The target is a NYN domain-containing protein from Cyanobacteriota. Its site lies mostly near the C-terminus, where an aromatic-rich strand and neighboring helices form a hydrophobic surface with several acidic side chains.

Target sequence: MNNRVSLYWDFENVRVPDQAECLIDFAQSRGYVVTNKVYSHWSRETSKSKYVLDRCGFERIHVWEKGRNSADRKLKSDCLAELYSSWSSDIIIIVSGDGGFASLVRKLQRRRKQVIVFGPPGGTSSKLIYLADDFYFAEDLCWLVG

The starting design is a 77-residue minibinder that meets this surface with four strands: MKLTEEEIKELREAFKNGLLDLSSIIRYEKILGVNVYRAVYTNDKGNPFFVFFMYKPKTDELRVYAVPIPDKILLKQ

Folding the sequences together gives this model.
């Protein structure tokens, strides 16, 4: 299957740097990865987390504004810009449990994208779980691919 | 709101002992040798949950998770 895969990771919501390699492995199992962006205010994150993400080939996207709302906004903007492009991926992986992504998921699905969501067990919106084409718990990533 | 540890244990044992009719449970997706099943379970108080069974046949490993379902989602279905 020659699907293209785009991966958007809300790192502040799902801070699992130890799962980063397994997340790439999962994405590669679904197709060719054209986007692998991870969002945070990186001066607030540990050097170890940044090192691991860089080594795994993630593109770190710096969010200048305070709080989680600004990271969500930038991620959504980037994802929509791709969606409306001529090269948009077939499979969109969103790593966040934030229910505020529900409207983005619906927009992607209206454009016939498969949306896979990874979220934290106690912090993932049931609305997001219901809407996603596939949902998995982020803490299970390495177990899933191993 | 969540299922009790006893309820999760019962669901785990039911799965392991072949007491669940897997043909009636929505099979969610196979990922790299993992079978994922999603069921709706209603607890004694009438509260509905998504229950995920994530099973690796090769190693016989099972993970069980439950997430509450708001009533409004069920009424839409």
């Amino acid at each position: 299957m020659n699907n293209r895969v785009s991966l958007y990771w809300d790192f502040e919501n799902v801070r699992v740097p130890d799962q980063a390699e397994c997340l790439i492995d999962f994405a590669q199992s679904r197709g060719y990865v054209v986007t692998n962006k991870v969002y945070s205010h990186w001066s607030r994150e540990t050097s170890k987390s940044k090192y691991v993400l860089d080594r795994c080939g993630f593109e770190r996207i710096h969010v200048w504004e305070k709080g989680r709302n600004s990271a969500d906004r930038k991620l959504k903007s980037d994802c929509l810009a791709e969606l409306y492009s001529s090269w948009s991926s077939d499979i969109i992986i969103i790593v966040s449990g934030d229910g505020g992504f529900a409207s983005l998921v619906r927009k992607l699905q209206r454009r016939r994208k498969q949306v896979i969501v990874f979220g934290p067990p106690g912090g993932t919106s049931s609305k997001l779980i219901y809407l996603a084409d596939d949902f998995y718990f982020a803490e299970d990533l390495c177990w899933l691919v191993g | 709101m969540k299922l009790t540890e006893e309820e999760i244990k019962e669901l785990r044992e039911a799965f392991k002992n072949g007491l669940l009719d897997l043909s009636s449970i929505i099979r969610y997706e196979k990922i790299l040798g993992v079978n994922v099943y999603r069921a709706v379970y209603t607890n004694d108080k009438g509260n509905p949950f998504f229950v995920f069974f994530m099973y690796k046949p090769k190693t016989d490993e099972l993970r069980v998770y439950a997430v509450p379902i708001p009533d409004k989602i069920l009424l839409k279905q």

Every structure and binding effect described here is computed, not measured. Each mutant makes replacements in the working design, meaning the best binder so far.

Here's the takeaway for D21E+I31E+R63K: predicted binding deteriorates. Binder Ile31 rests against target Phe26 and Tyr136, while binder Arg63 pairs with target Asp140 and lies against Trp143. The mutant cannot be placed reliably on the target, so its contacts are unknown. A charge introduced beside the two aromatic rings is one plausible cause.

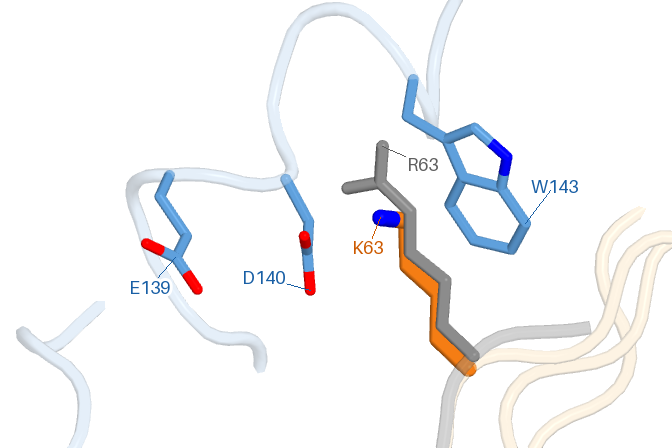
R63K near target Glu139, Asp140 and Trp143, with the old side chain gray, the new one orange and target residues blue. In every panel, a dashed line is a polar contact in that particular model; a bond that most other predictions lack is treated as absent in the text.

For the K2E+R27K+Y65K mutant, we'd expect stronger binding than the working design's. Binder Tyr65 hydrogen-bonds to target Asp140; lysine instead forms salt bridges with both Glu139 and Asp140, and still touches Phe137. Binder Lys27 newly engages target Asp134 and the backbone of Asp133, while position 2 makes no lasting contact. Better charge matching probably explains the gain, and all three replacements are kept.

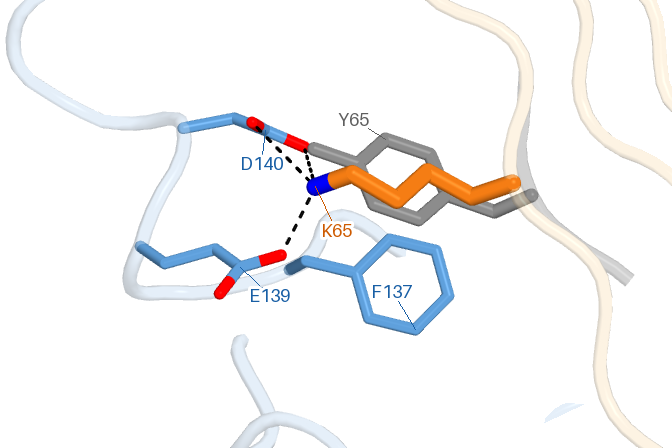
Y65K beside target Phe137, Glu139 and Asp140.

T42I+I73S+L74I is worth a look, because it is predicted to improve binding. The binder loop gives up the contact between its Ile73 and target Lys127, while its Ile74 and Ile69 settle against target Ser126. Position 42 stays out of the interface. The loop may simply sit better this way, and the mutant becomes the working design.

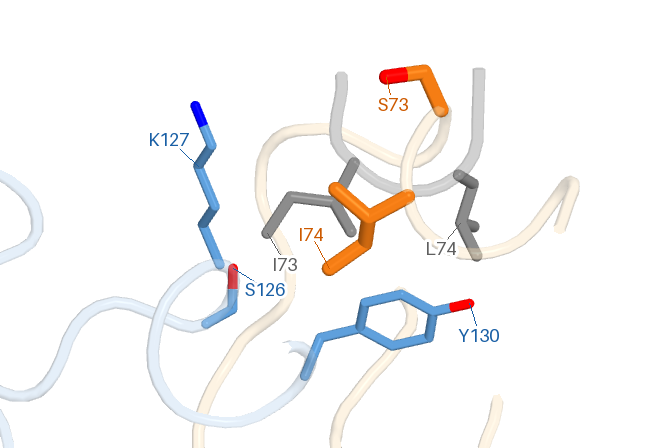
L74I and I73S near target Ser126, Lys127 and Tyr130.

Consider E29L+L32N+R38P: it is predicted to bind far more loosely than the working design. Two binder hydrogen bonds disappear, from Glu29 to target Tyr136 and from Arg38 to the backbone of target Ile129. Binder Asn32 gains one to the backbone of target Val145 but leaves Phe26. Proline lacks a backbone NH, so it may also disturb the binder's second strand.

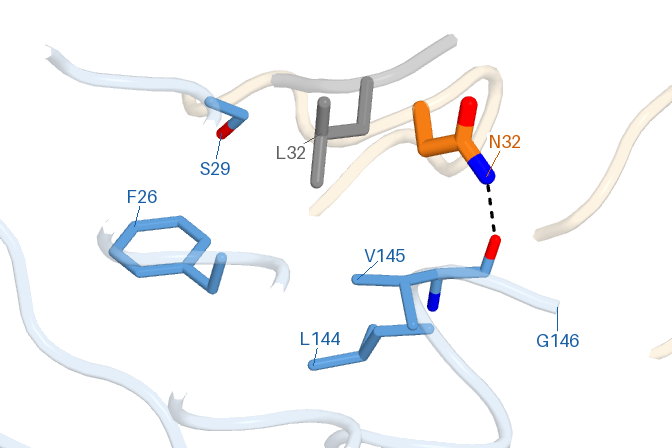
L32N with target Phe26, Leu144 and Val145.

If V67I+P68K+Q77L is made, binding is expected to be poorer. Binder Ile67 keeps valine's contacts with target Ile129 and Phe137 and adds Pro121 and Phe135. Positions 68 and 77 remain marginal, and binder Ile69 leaves target Ser126. The contacts do not clearly explain this result: touching more residues need not mean fitting better.

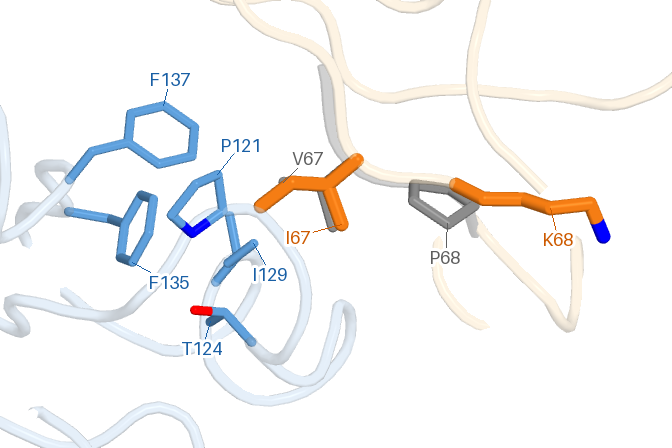
V67I and P68K with target Pro121, Ile129, Phe135 and Phe137.

In the I31K+V34I+I74V mutant, modelled recognition of the target is poorer than in the working design. Binder Lys31 loses isoleucine's packing against target Phe26 and Tyr136. Binder Ile34 keeps valine's partners, and position 74 moves from target Ser126 to Lys127 and Tyr130. Both charges have now appeared at position 31 in losing mutants, suggesting that it prefers a nonpolar side chain.

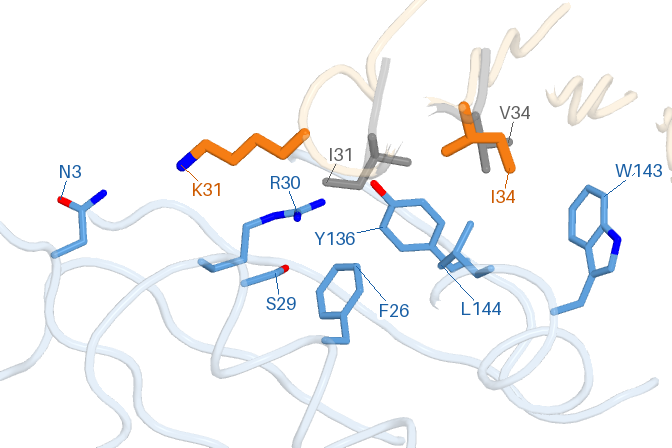
I31K and V34I among target Phe26, Arg30, Tyr136, Trp143 and Leu144.

The takeaway for E29S+L32G+V34A is that predicted binding improves. Binder Ser29 preserves the hydrogen bond to target Tyr136 while removing a negative charge near Asp134. With smaller side chains at 32 and 34, binder Ile31 reaches target Leu144 and Val145, and binder Val36 meets target Tyr136. Less repulsion and a closer fit may both contribute. These replacements carry forward.

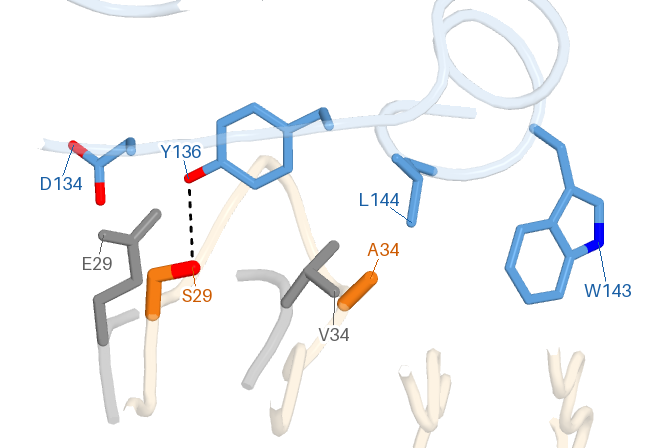
E29S and V34A with target Asp134, Tyr136, Trp143 and Leu144.

For A34L+F52Y+I74L, we'd expect much weaker binding than the working design's. Binder Tyr52 keeps phenylalanine's partners, target Ile129, Phe135 and Phe137, but the binder shifts, losing the hydrogen bonds from its Lys27 and Ser29. A hydroxyl in this nonpolar patch could be responsible, as could the bulkier binder Leu34 against target Leu144.

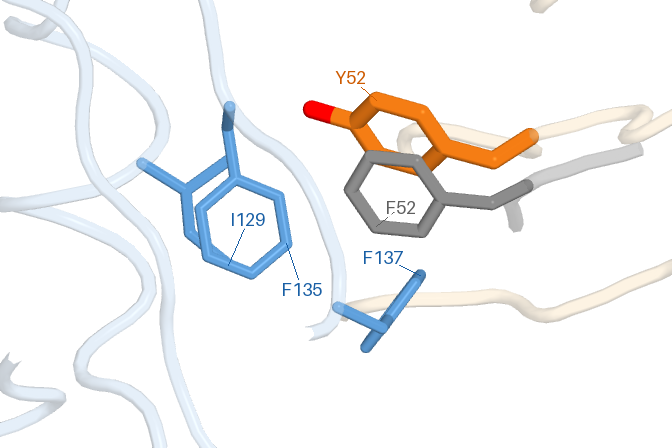
F52Y beside target Ile129, Phe135 and Phe137.

I31M+F50L+E61D deserves a look, because it impairs computed binding. Binder Met31 adds target Leu141 to its contacts, and binder Leu50 adds target Tyr130. However, the shorter binder Asp61 only grazes target Trp143, and binder Ser29 and Val36 let go of target Tyr136. These losses seem to outweigh the additions.

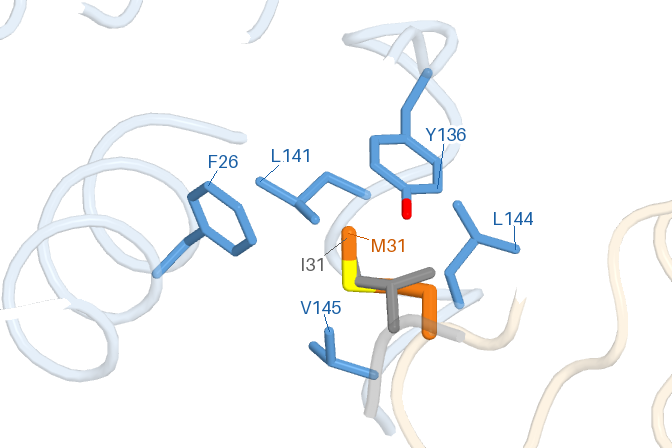
I31M among target Phe26, Tyr136, Leu141, Leu144 and Val145.

Consider L22K+I26V+K65R: it is predicted to bind more tightly than the working design. Binder Arg65 retains lysine's salt bridges to target Glu139 and Asp140, and now lies against both residues and Pro121 as well as Phe137. Its longer reach and broad guanidinium group are the likeliest explanation, since binder positions 22 and 26 make no lasting contact. This mutant becomes the working design.

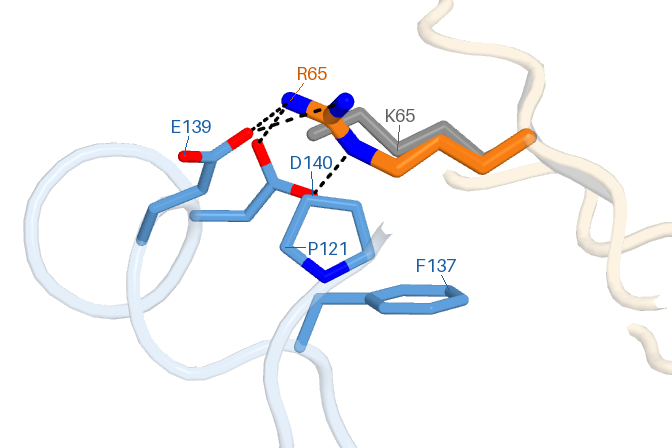
K65R with target Pro121, Phe137, Glu139 and Asp140.

If F52V+V67A+I74A is made, the prediction is poorer binding. All three replacements shrink hydrophobic side chains. Binder Val52 no longer reaches target Ile129, binder Ala67 loses target Phe137, and binder Ala74 leaves target Ser126 and Tyr130. The nonpolar surface is probably less well covered.

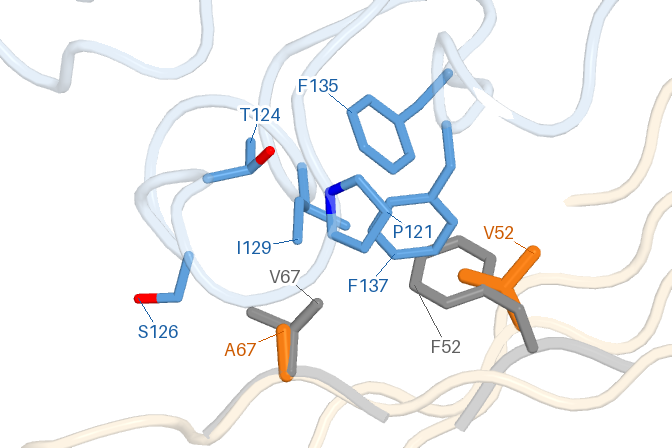
F52V and V67A near target Ile129, Phe135 and Phe137.

In the K30T+F52M+E61R mutant, predicted recognition is far poorer than in the working design. Binder Met52 loses target Ile129, and binder Arg61 lacks glutamate's hydrogen bond to target Trp143. New contacts along the binder's first strand, including a backbone hydrogen bond between its Thr30 and target Arg30, apparently cannot compensate.

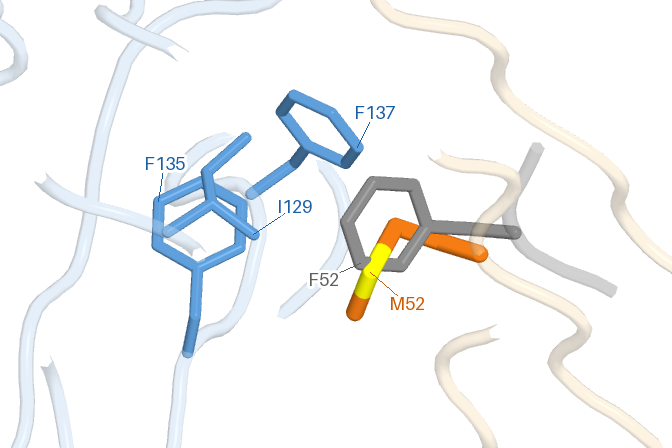
F52M beside target Ile129, Phe135 and Phe137.

Here's the takeaway for G33I+F52V+R65I: computed binding deteriorates sharply. Binder Val52 keeps only target Phe137. Binder Ile65 still touches target Pro121 and Phe137 but cannot form arginine's salt bridges, while binder Ile33 gains a contact with target Gly146. Losing packing and charge pairing together probably accounts for the large drop.

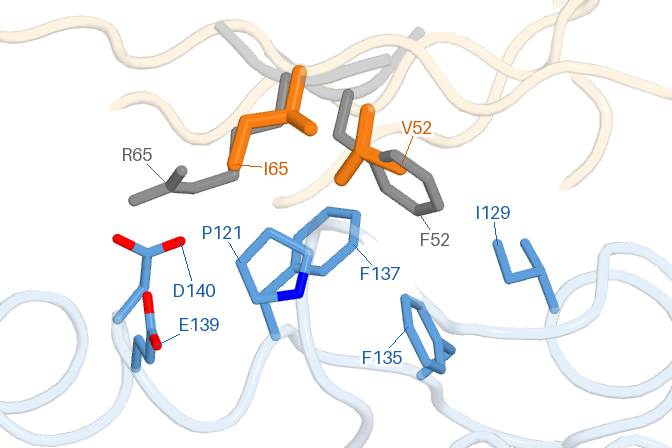
R65I and F52V with target Ile129, Phe135, Phe137, Glu139 and Asp140.

For M54T+R65K+P68N, we'd expect binding to be far weaker than the working design's. Binder Met54 spans target Phe137, Asp140, Trp143 and Leu144, whereas the short threonine reaches only Trp143. Binder Lys65 keeps the salt bridges with less packing, and position 68 stays peripheral. Since lysine serves at 65 in earlier working designs, M54T is the main suspect, though it is not tested alone.

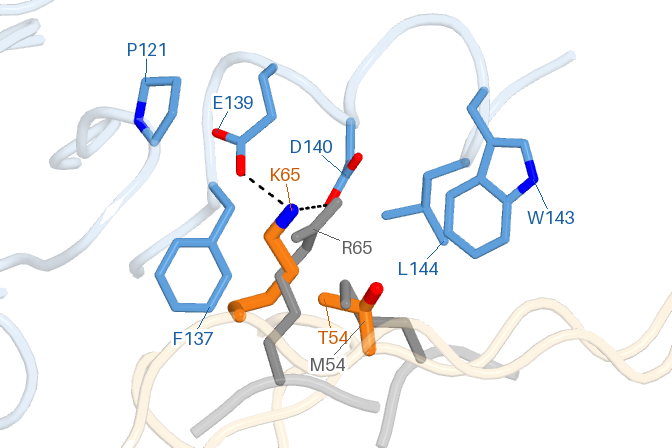
R65K and M54T with target Phe137, Glu139, Asp140, Trp143 and Leu144.

S23A+K58E+R65Y is worth a look, because it is predicted to impair binding. Of these binder positions, only 65 has steady target contacts. Tyrosine there still lies against target Pro121 and Phe137, but offers a hydrogen bond to Asp140 in place of the salt bridges. This suggests that the positive charge itself matters.

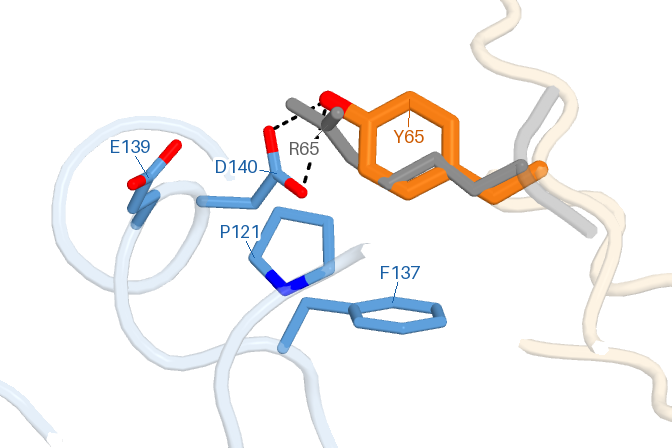
R65Y beside target Pro121, Phe137, Glu139 and Asp140.

Consider M54H+R65Y+I74W: modelled binding is much looser than the working design's. Binder Tyr65 again forfeits the salt bridges, and binder Trp74 trades target Tyr130 for Lys127. Binder His54 keeps methionine's partners and even hydrogen-bonds to target Asp140, so the contacts leave the size of the drop unexplained. A rigid, polar ring may suit this largely hydrophobic spot poorly.

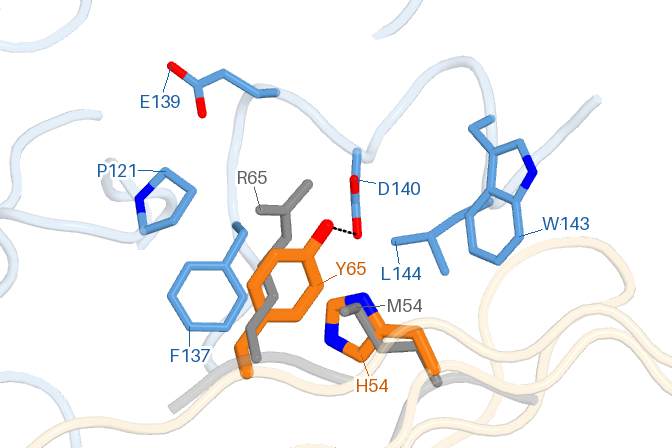
M54H and R65Y with target Phe137, Glu139, Asp140, Trp143 and Leu144.

The best design overall is the one reached with L22K+I26V+K65R. Relative to the start it carries K2E+L22K+I26V+R27K+E29S+L32G+V34A+T42I+Y65R+I73S+L74I, and it is predicted to bind far better, with a confidently modelled interface.

Final sequence: MELTEEEIKELREAFKNGLLDKSSIVKYSKIGGANVYRAVYINDKGNPFFVFFMYKPKTDELRVRAVPIPDKSILKQ

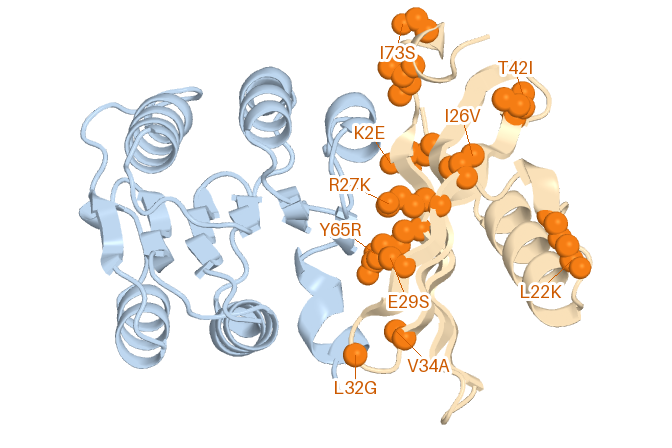
The final complex, with the target pale blue, the binder pale orange and side chains that differ from the start as orange spheres.

Because replacements always come in groups, the preferences of single positions are inferences. The predictions favor a hydrophobic center on the binder: Phe50, Phe52 and Val67 around target Ile129, Met54 between target Phe137 and Trp143, and Ile31 against target Phe26 and Tyr136, with small residues at binder positions 32 and 34. In the binder's loop, Ile74 suits target Ser126 and Tyr130.

Around this center, they favor positive binder side chains facing the target's acids: Arg65 at Glu139 and Asp140, Arg63 at Asp140, and Lys27 by the Asp133 backbone. They also favor keeping hydrogen bonds from binder Ser29, Arg38 and Glu61 to target Tyr136, the Ile129 backbone and Trp143, respectively. The binder changes to avoid, on these predictions, are a charge at 31, an acid at 29, proline at 38, smaller or more polar side chains at 52 and 54, and an uncharged residue at 65.